# Design review: a nanobody against an antibiotic biosynthesis monooxygenase

The surface under review combines one side of a helix near the target's N-terminus with neighbouring strands and a loop from much later in the chain. It mixes charged side chains with hydrophobic ones. The target is an antibiotic biosynthesis monooxygenase from Acetobacteraceae, and the binder is a nanobody (VHH). Every structure and outcome here is a computed prediction, untested by experiment.

Target sequence: MHAVIFEVRPKDGRLDEYFGHARLLRPELEAIDGFIENIRYRSLTRPGVLLSVSLWRDEAALIAWRRHTLHHRAQAEARRALFAEYRLRVGVLADDGAHVSLLTARREGAADMAPEGLARDLGLDPAMPGLLGWDVFEAVLTPGDVLLLRSGTVDGAGEGASHRLVRVIRDYGMTDRREAPQSFPDETGAA

Starting nanobody: QVQLQESGGGLVQAGGSLRLSCAASGSTSSISLTGWYRQAPGKLRELVAAIISSGSEIYADSVKGRFTISRDNAKNTVYLQMNSLKAEDTAVYYCNAFRVSRRDYGDYWGQGTQVTVSS

Modelled complex:
Amino acid sequence: MHAVIFEVRPKDGRLDEYFGHARLLRPELEAIDGFIENIRYRSLTRPGVLLSVSLWRDEAALIAWRRHTLHHRAQAEARRALFAEYRLRVGVLADDGAHVSLLTARREGAADMAPEGLARDLGLDPAMPGLLGWDVFEAVLTPGDVLLLRSGTVDGAGEGASHRLVRVIRDYGMTDRREAPQSFPDETGAA
Amino acid sequence: QVQLQESGGGLVQAGGSLRLSCAASGSTSSISLTGWYRQAPGKLRELVAAIISSGSEIYADSVKGRFTISRDNAKNTVYLQMNSLKAEDTAVYYCNAFRVSRRDYGDYWGQGTQVTVSS
């Protein structure tokens, strides 16, 4: 099983337009053979940042989705023009060699909690030696469904949290393209 | 909360025209997309046309050149002008609004209006 972890900050004032495009793409995404789920979250620490976590049966399903976006290039380009910044991580759900930890849980009233307090409740230890970064999120569709994203070699989970570990295959963004696939749509054009 | 009220459906002969209207009321701020879907008996609900908050218009391939979506922001109303109607356009047409805010997320649907195209 593969995961795609997509953090994006739309350009100022373009959030509604971003969600409009995302809504139109949802049926096409869900029709890809091997698509399992996609859940969108808001960052509670970084205003305007969204997280999309999708699960896929295998790499072939991810390739099929990427080919779909290439066949619909005008729409894909219009959507990419809305991004101010993004980071994309593709990986395998695996217990060993994980670079990303996803902790999900239900917490009523999460939007009214201090974000670091929520993150600690979900299992964050800011002093953990292997921790490279973190953020905490709330699901856009289901308020109270929360996610703690931890980067690095980390352990531990809070009460009632489900833990997924991801071994990252590709980790790239808008400016850091070192791990970007050559056939993947280029958000910034050729260097 | 968004409430959608549709009008303009009915029976029309092939080659004819209809204009559907969808009036939105309630919390109409933060609507990211308004559009029209249709569902024929035994088929899945499909996109017909949509207008994004930026004003960008999207059309299904089957209706391009025949249907036009437009918006009157002063009336909170979206229109679907349907020209050169064909038998395969027969369906229930649903107005849809997609709203995203911190406390309100999801699709709102009208009750649907029947469009029947006879030969």

Residues are numbered sequentially along each chain, not by an antibody scheme. All replacements are in the binder, and each variant is built on and compared with the baseline, the best design up to that point.

## The three CDRs and the target helix

The first variant carries I52V in CDR2 and D107P in CDR3. The starting nanobody has no reliable placement on the target, so neither original residue has known partners. Next to the baseline, the I52V/D107P variant is predicted to bind worse. Its placement is also uncertain, leaving no contacts to explain the decline, and the starting sequence stays.

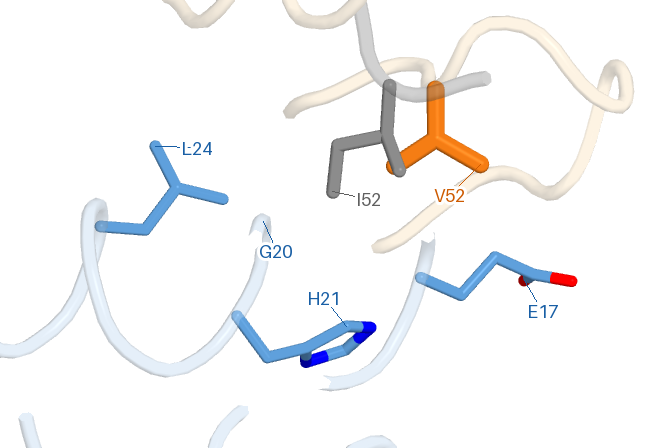
I52V near target E17, G20, H21 and L24, with the old side chain in gray, the new one in orange and target residues in blue. Only one of the repeated predictions is pictured each time, with dashes for its possible hydrogen bonds; a bond that most other predictions lack is treated as absent in the text.

L33V/V100Y changes CDR1 and CDR3, again at positions without assignable contacts. In this variant, predicted recognition of the target is improved over the baseline. A defined complex appears, with binder V33 against G20, R23 and L24 of the target helix and binder Y100 against target F19 and V140. The ring may anchor CDR3 on a hydrophobic patch, although the two replacements cannot be credited separately. Both are carried forward.

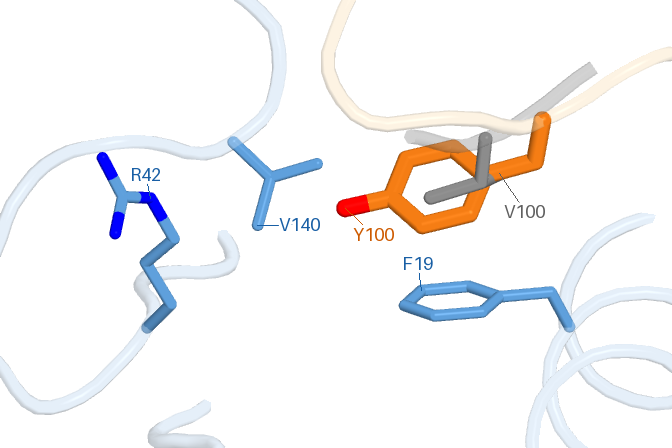
V100Y beside target F19, R42 and V140.

F98V/Y100W alters two CDR3 aromatics: F98, which rests against target R23, and Y100, which meets target F19 and V140. The pair is expected to make the nanobody bind far worse. The model no longer settles on a complex. Valine may leave a gap beside the arginine, or tryptophan may be too large for its site. Neither is kept.

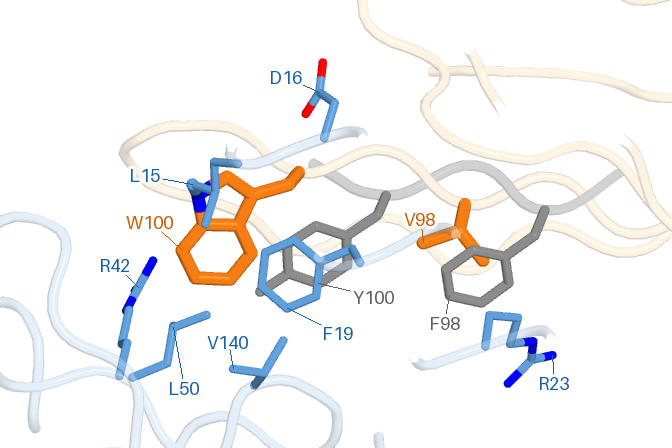
F98V/Y100W among target L15, D16, F19, R23 and V140.

## CDR1 and CDR2 around target D16

S32Y replaces a CDR1 serine that hydrogen bonds to the backbone of target D16. The predicted affinity conferred by S32Y trails that of the baseline by a wide margin, and the placement becomes unreliable. This single replacement suggests that a serine so close to the target backbone leaves little room for a ring. S32 stays.

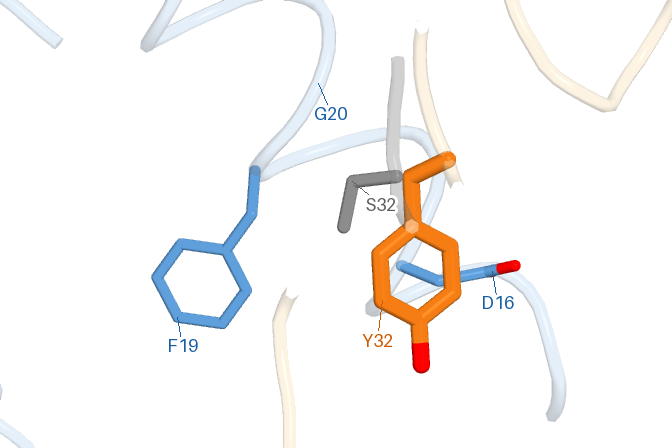
S32Y beside target D16, F19 and G20.

S32I/S53D changes the same hydrogen-bonding serine together with S53 in CDR2, which only grazes target D16 and E17. When the pair is introduced into the baseline, modelled binding declines sharply. No dependable complex remains, and the variant is dropped. Isoleucine cannot supply the serine's hydrogen bond, while aspartate would bring negative charge toward an acidic patch. Either could be responsible.

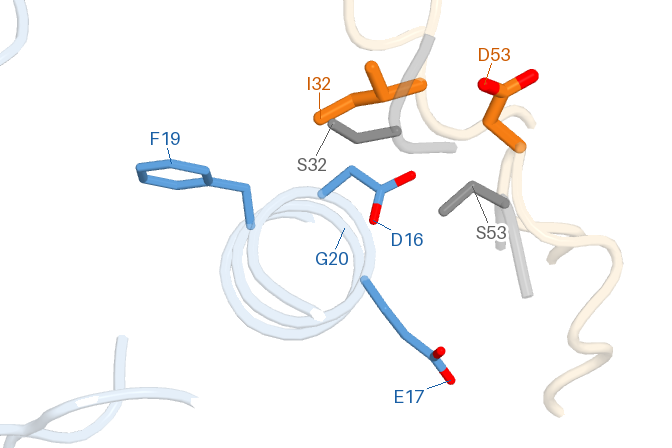
S32I/S53D near target D16, E17, F19 and G20.

I52L/S56K/E57P/I58L reworks CDR2. In the baseline, I52 contacts target H21 and L24, I58 contacts target L24 and Q75, and S56 and E57 have no consistent partner. Next to that design, the variant is predicted to bind better, and it becomes the baseline.

The nanobody shifts on the target. Binder L52 now lies against target D16 and E17, and L58 covers target G20, where the lack of a side chain leaves room for a neighbour. Binder K56 forms a salt bridge with target E17, despite the like charge of target R14 nearby, while P57 makes no lasting contact. Binder V33 moves from target G20 and R23 to D16, and S32 loses its backbone hydrogen bond. In the framework, E46 reaches target P27 and L47 reaches target R23. The salt bridge and new packing plausibly help, but the gain belongs to the whole set.

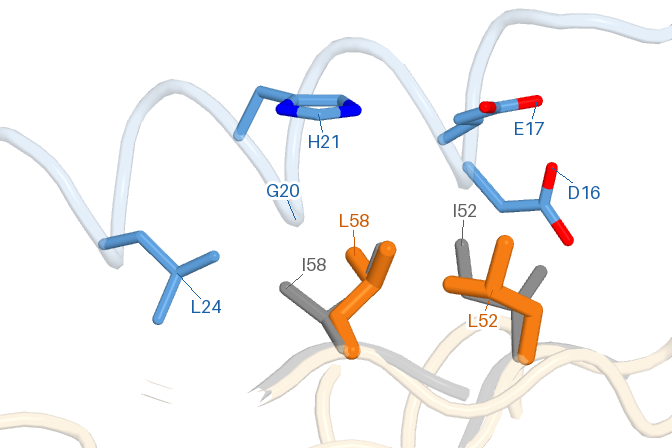
I52L and I58L near target D16, E17, G20, H21 and L24, with the old binder laid onto the new pose.

## Target F19, G20 and R23

Y100F/S101R returns to CDR3, where Y100 now touches target L15, F19 and V140, and S101 brushes target R42. Predicted recognition in this variant is about equal to that of the baseline. Binder F100 contacts target L15, D16 and F19, R101 finds no regular partner, and Y105 loses touch with target L141. The tyrosine hydroxyl therefore seems dispensable in this combination. The baseline is unchanged.

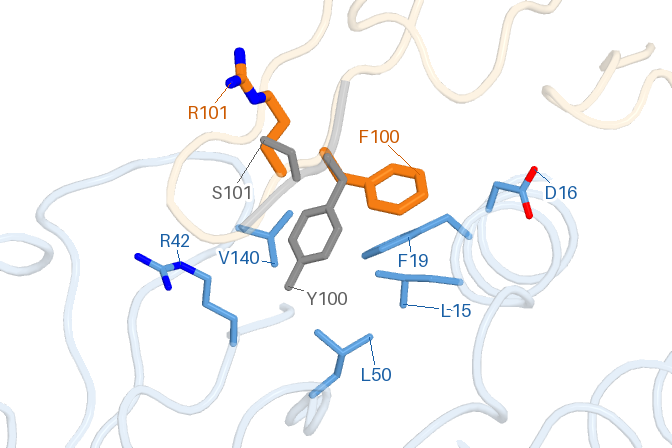
Y100F/S101R near target L15, D16, F19, R42 and V140.

V33R/N96Y replaces the CDR1 valine lying against target D16 and a CDR3 asparagine that hydrogen bonds to target R23. Together, these are predicted to make the nanobody bind far worse. Its position on the target becomes uncertain, and neither is adopted. The new arginine might be repelled by target R23, or the tyrosine might crowd that residue.

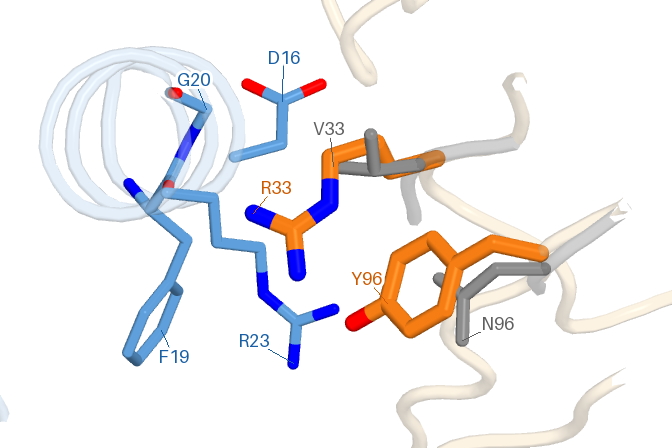
V33R/N96Y near target D16, F19, G20 and R23, with the variant laid onto the earlier design's pose.

L52D/S54N/F98Y/Y100L spans CDR2 and CDR3. L52 sits against target D16 and E17, S54 skims target D16, F98 meets target F19 and R23, and Y100 covers target L15, F19 and V140. The computed affinity conferred by this set falls far short of the baseline's, with no trustworthy complex. An aspartate facing the target's acidic pair is a reasonable suspect, though nothing isolates it. The set is discarded.

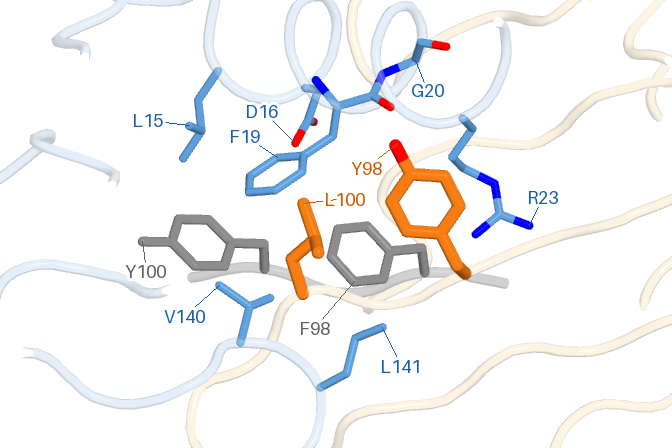
F98Y and Y100L among target L15, F19, G20, R23 and V140.

L58V/R102K shortens the CDR2 leucine over target G20 and exchanges a CDR3 arginine whose backbone hydrogen bonds to target R42. When both enter the baseline, predicted binding drops steeply and the nanobody has no clear placement. Lysine keeps the charge and the backbone groups, so a valine too short to cover the glycine is the likelier cause. The baseline stands.

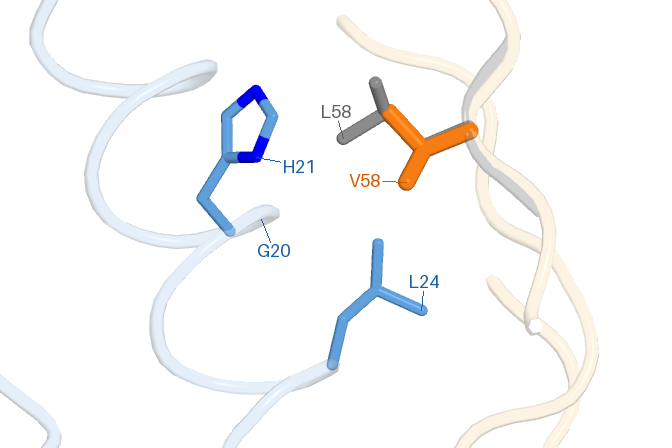
L58V near target G20, H21 and L24, with the variant laid onto the earlier design's pose.

V33I/L58I/Y100L/Y105F touches all three CDRs. V33 contacts target D16, L58 target G20, and Y100 target L15, F19 and V140. Y105 lies along target V140, L141 and P143 and hydrogen bonds to the V140 backbone. Next to the baseline, this variant is expected to bind about equally well, and it is not carried forward.

Binder I33 adds target F19 to its contacts, I58 adds target L24, and L100 meets target L15, D16 and F19. Binder F105 lacks the hydrogen bond and rests on target R42 and V140. These positions appear to tolerate modest hydrophobic exchanges, although gains and losses could be cancelling. Y100L is evidently not enough to disrupt the complex in every setting.

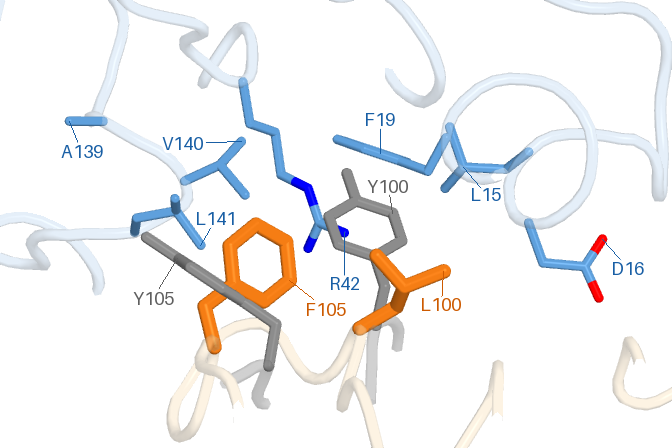
Y100L and Y105F near target L15, F19, R42, V140 and L141.

## CDR2 packing and CDR3 charges

L52W/L58F/S101V/D107K puts rings in place of the leucines at target D16, E17 and G20. It also changes S101, in light contact with target R42, and D107, which forms a salt bridge with target R23. Modelled recognition is much poorer than in the baseline, and no defined complex survives. The rings may crowd the helix, and lysine would turn attraction to target R23 into repulsion. None is kept.

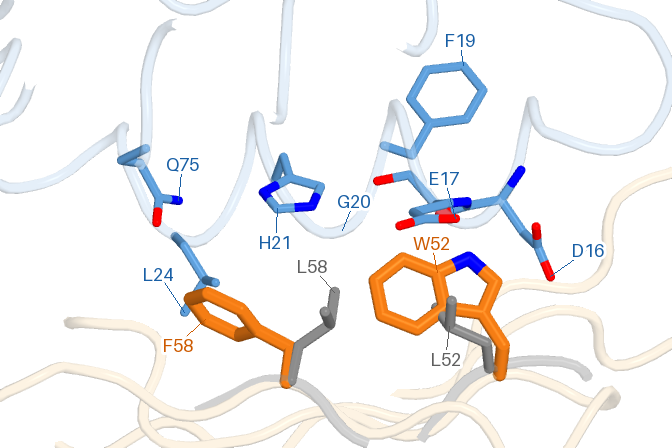
L52W and L58F near target D16, E17, G20, H21 and L24, with the variant laid onto the earlier design's pose.

L52Y/L58F/Y100N/R103D replaces those same helix-facing leucines, along with Y100 at target L15, F19 and V140, and R103 at the edge of target D112. The set is predicted to make the nanobody bind far worse, and it too is dropped, with no credible placement. Bulk in CDR2 is again a possible cause. However, asparagine also suits a hydrophobic patch poorly, and the new aspartate could repel target D112.

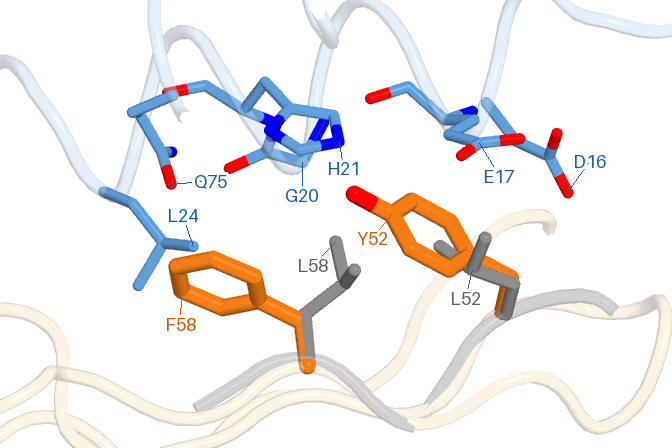
L52Y and L58F near target D16, E17, G20, H21 and L24, with the variant laid onto the earlier design's pose.

R102K is now tried alone, at the residue whose backbone bonds to target R42. The predicted affinity it confers roughly equals that of the baseline, which is retained. The hydrogen bond persists, as befits a contact that does not use the side chain. This points to L58V as the source of the earlier L58V/R102K loss.

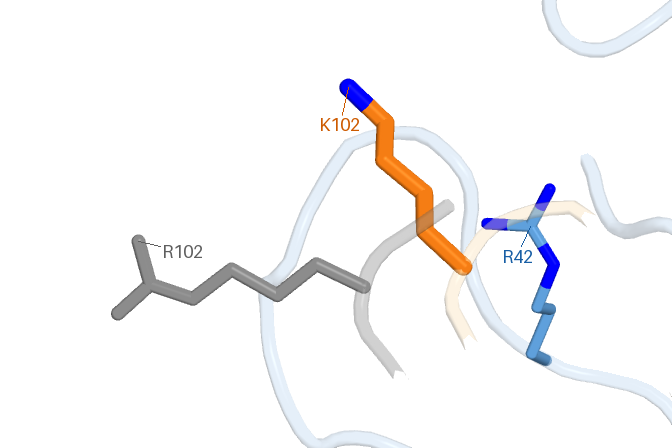
R102K beside target R42.

## The helix face and the V140 loop

V33F enlarges the CDR1 residue that touches target D16. When it is introduced into the baseline, predicted binding improves. Binder F33 spreads over target F19, G20 and R23, probably filling space above the glycine that valine leaves open. The gain comes despite losing the contact of binder E46 with target P27 and the hydrogen bond from binder N96 to target R23. V33F joins the baseline.

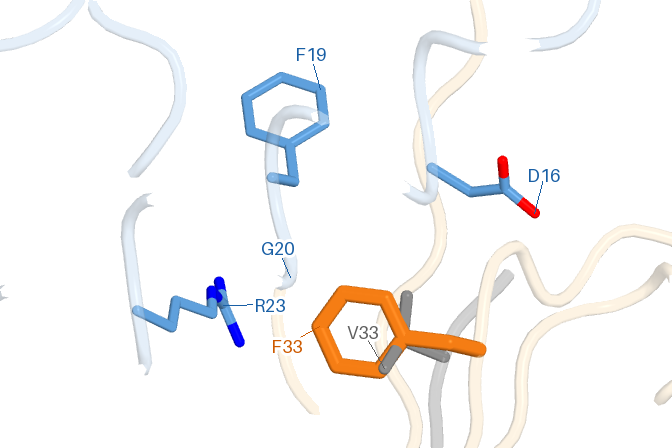
V33F among target D16, F19, G20 and R23.

R102T/Y105S shrinks two CDR3 side chains. R102 makes its backbone bond to target R42. In this baseline, Y105 touches target R42, V140 and P143 and hydrogen bonds to target E138 and the A139 backbone. Next to the baseline, the R102T/Y105S variant is predicted to bind better, and both replacements are kept.

Binder T102 preserves the backbone bond, while S105 touches only target V140. Elsewhere, binder S32 gains a hydrogen bond and packing with target D16, and binder S53 loses a backbone hydrogen bond to it. The contacts do not readily explain the improvement, and neither replacement can be credited alone.

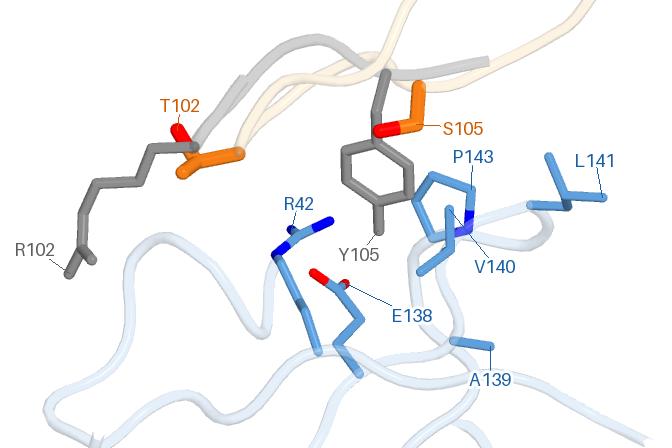
R102T/Y105S near target R42, E138, A139, V140 and P143.

## What the target wants from a binder

The best design overall carries L33F/I52L/S56K/E57P/I58L/V100Y/R102T/Y105S relative to the start. It is predicted to bind far better than the starting nanobody, with a confidently modelled interface.

Final nanobody: QVQLQESGGGLVQAGGSLRLSCAASGSTSSISFTGWYRQAPGKLRELVAAILSSGKPLYADSVKGRFTISRDNAKNTVYLQMNSLKAEDTAVYYCNAFRYSTRDSGDYWGQGTQVTVSS

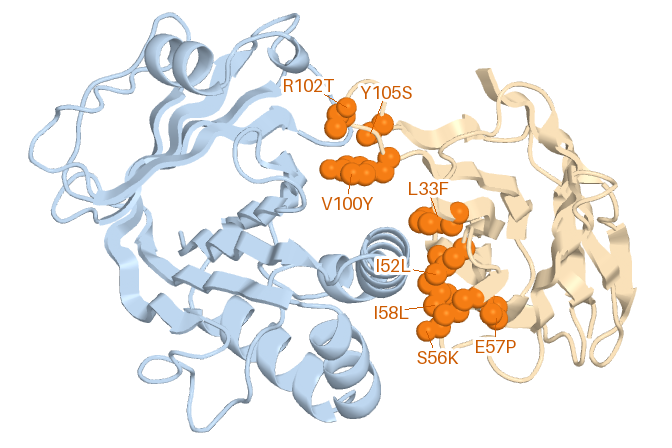
The whole final complex, with the target in pale blue, the binder in pale orange and side chains that differ from the start as orange spheres.

The predictions favor hydrophobic cover for target F19, G20 and the adjoining L15 and V140. Phenylalanine at binder position 33 has the most direct support, and it shares target F19 and R23 with binder F98. Position 100 holds tyrosine, with phenylalanine or leucine tolerated in some combinations. Leucine suits positions 52 and 58, and isoleucine also appears acceptable at 58.

Around this core, the predictions favor complementary polar groups. Binder S32 and S53 hydrogen bond to target D16, while binder K56, D107 and R103 form salt bridges with target E17, R23 and D112, respectively. Target R42 is held by the binder backbone at 101 and 102, so the side chain at 102 can vary, and serine suffices at 105. The framework contributes too: Y37 hydrogen bonds to target R23, and L44, E46 and L47 lie along the target helix from R23 to E30.

The clearest replacements to avoid are tyrosine at binder position 32 and, by inference, valine at 58. The predictions also argue against rings at 52 and 58, acidic residues facing target D16, E17 or D112, and positive charge beside target R23, although these warnings rest on variants with several replacements at once.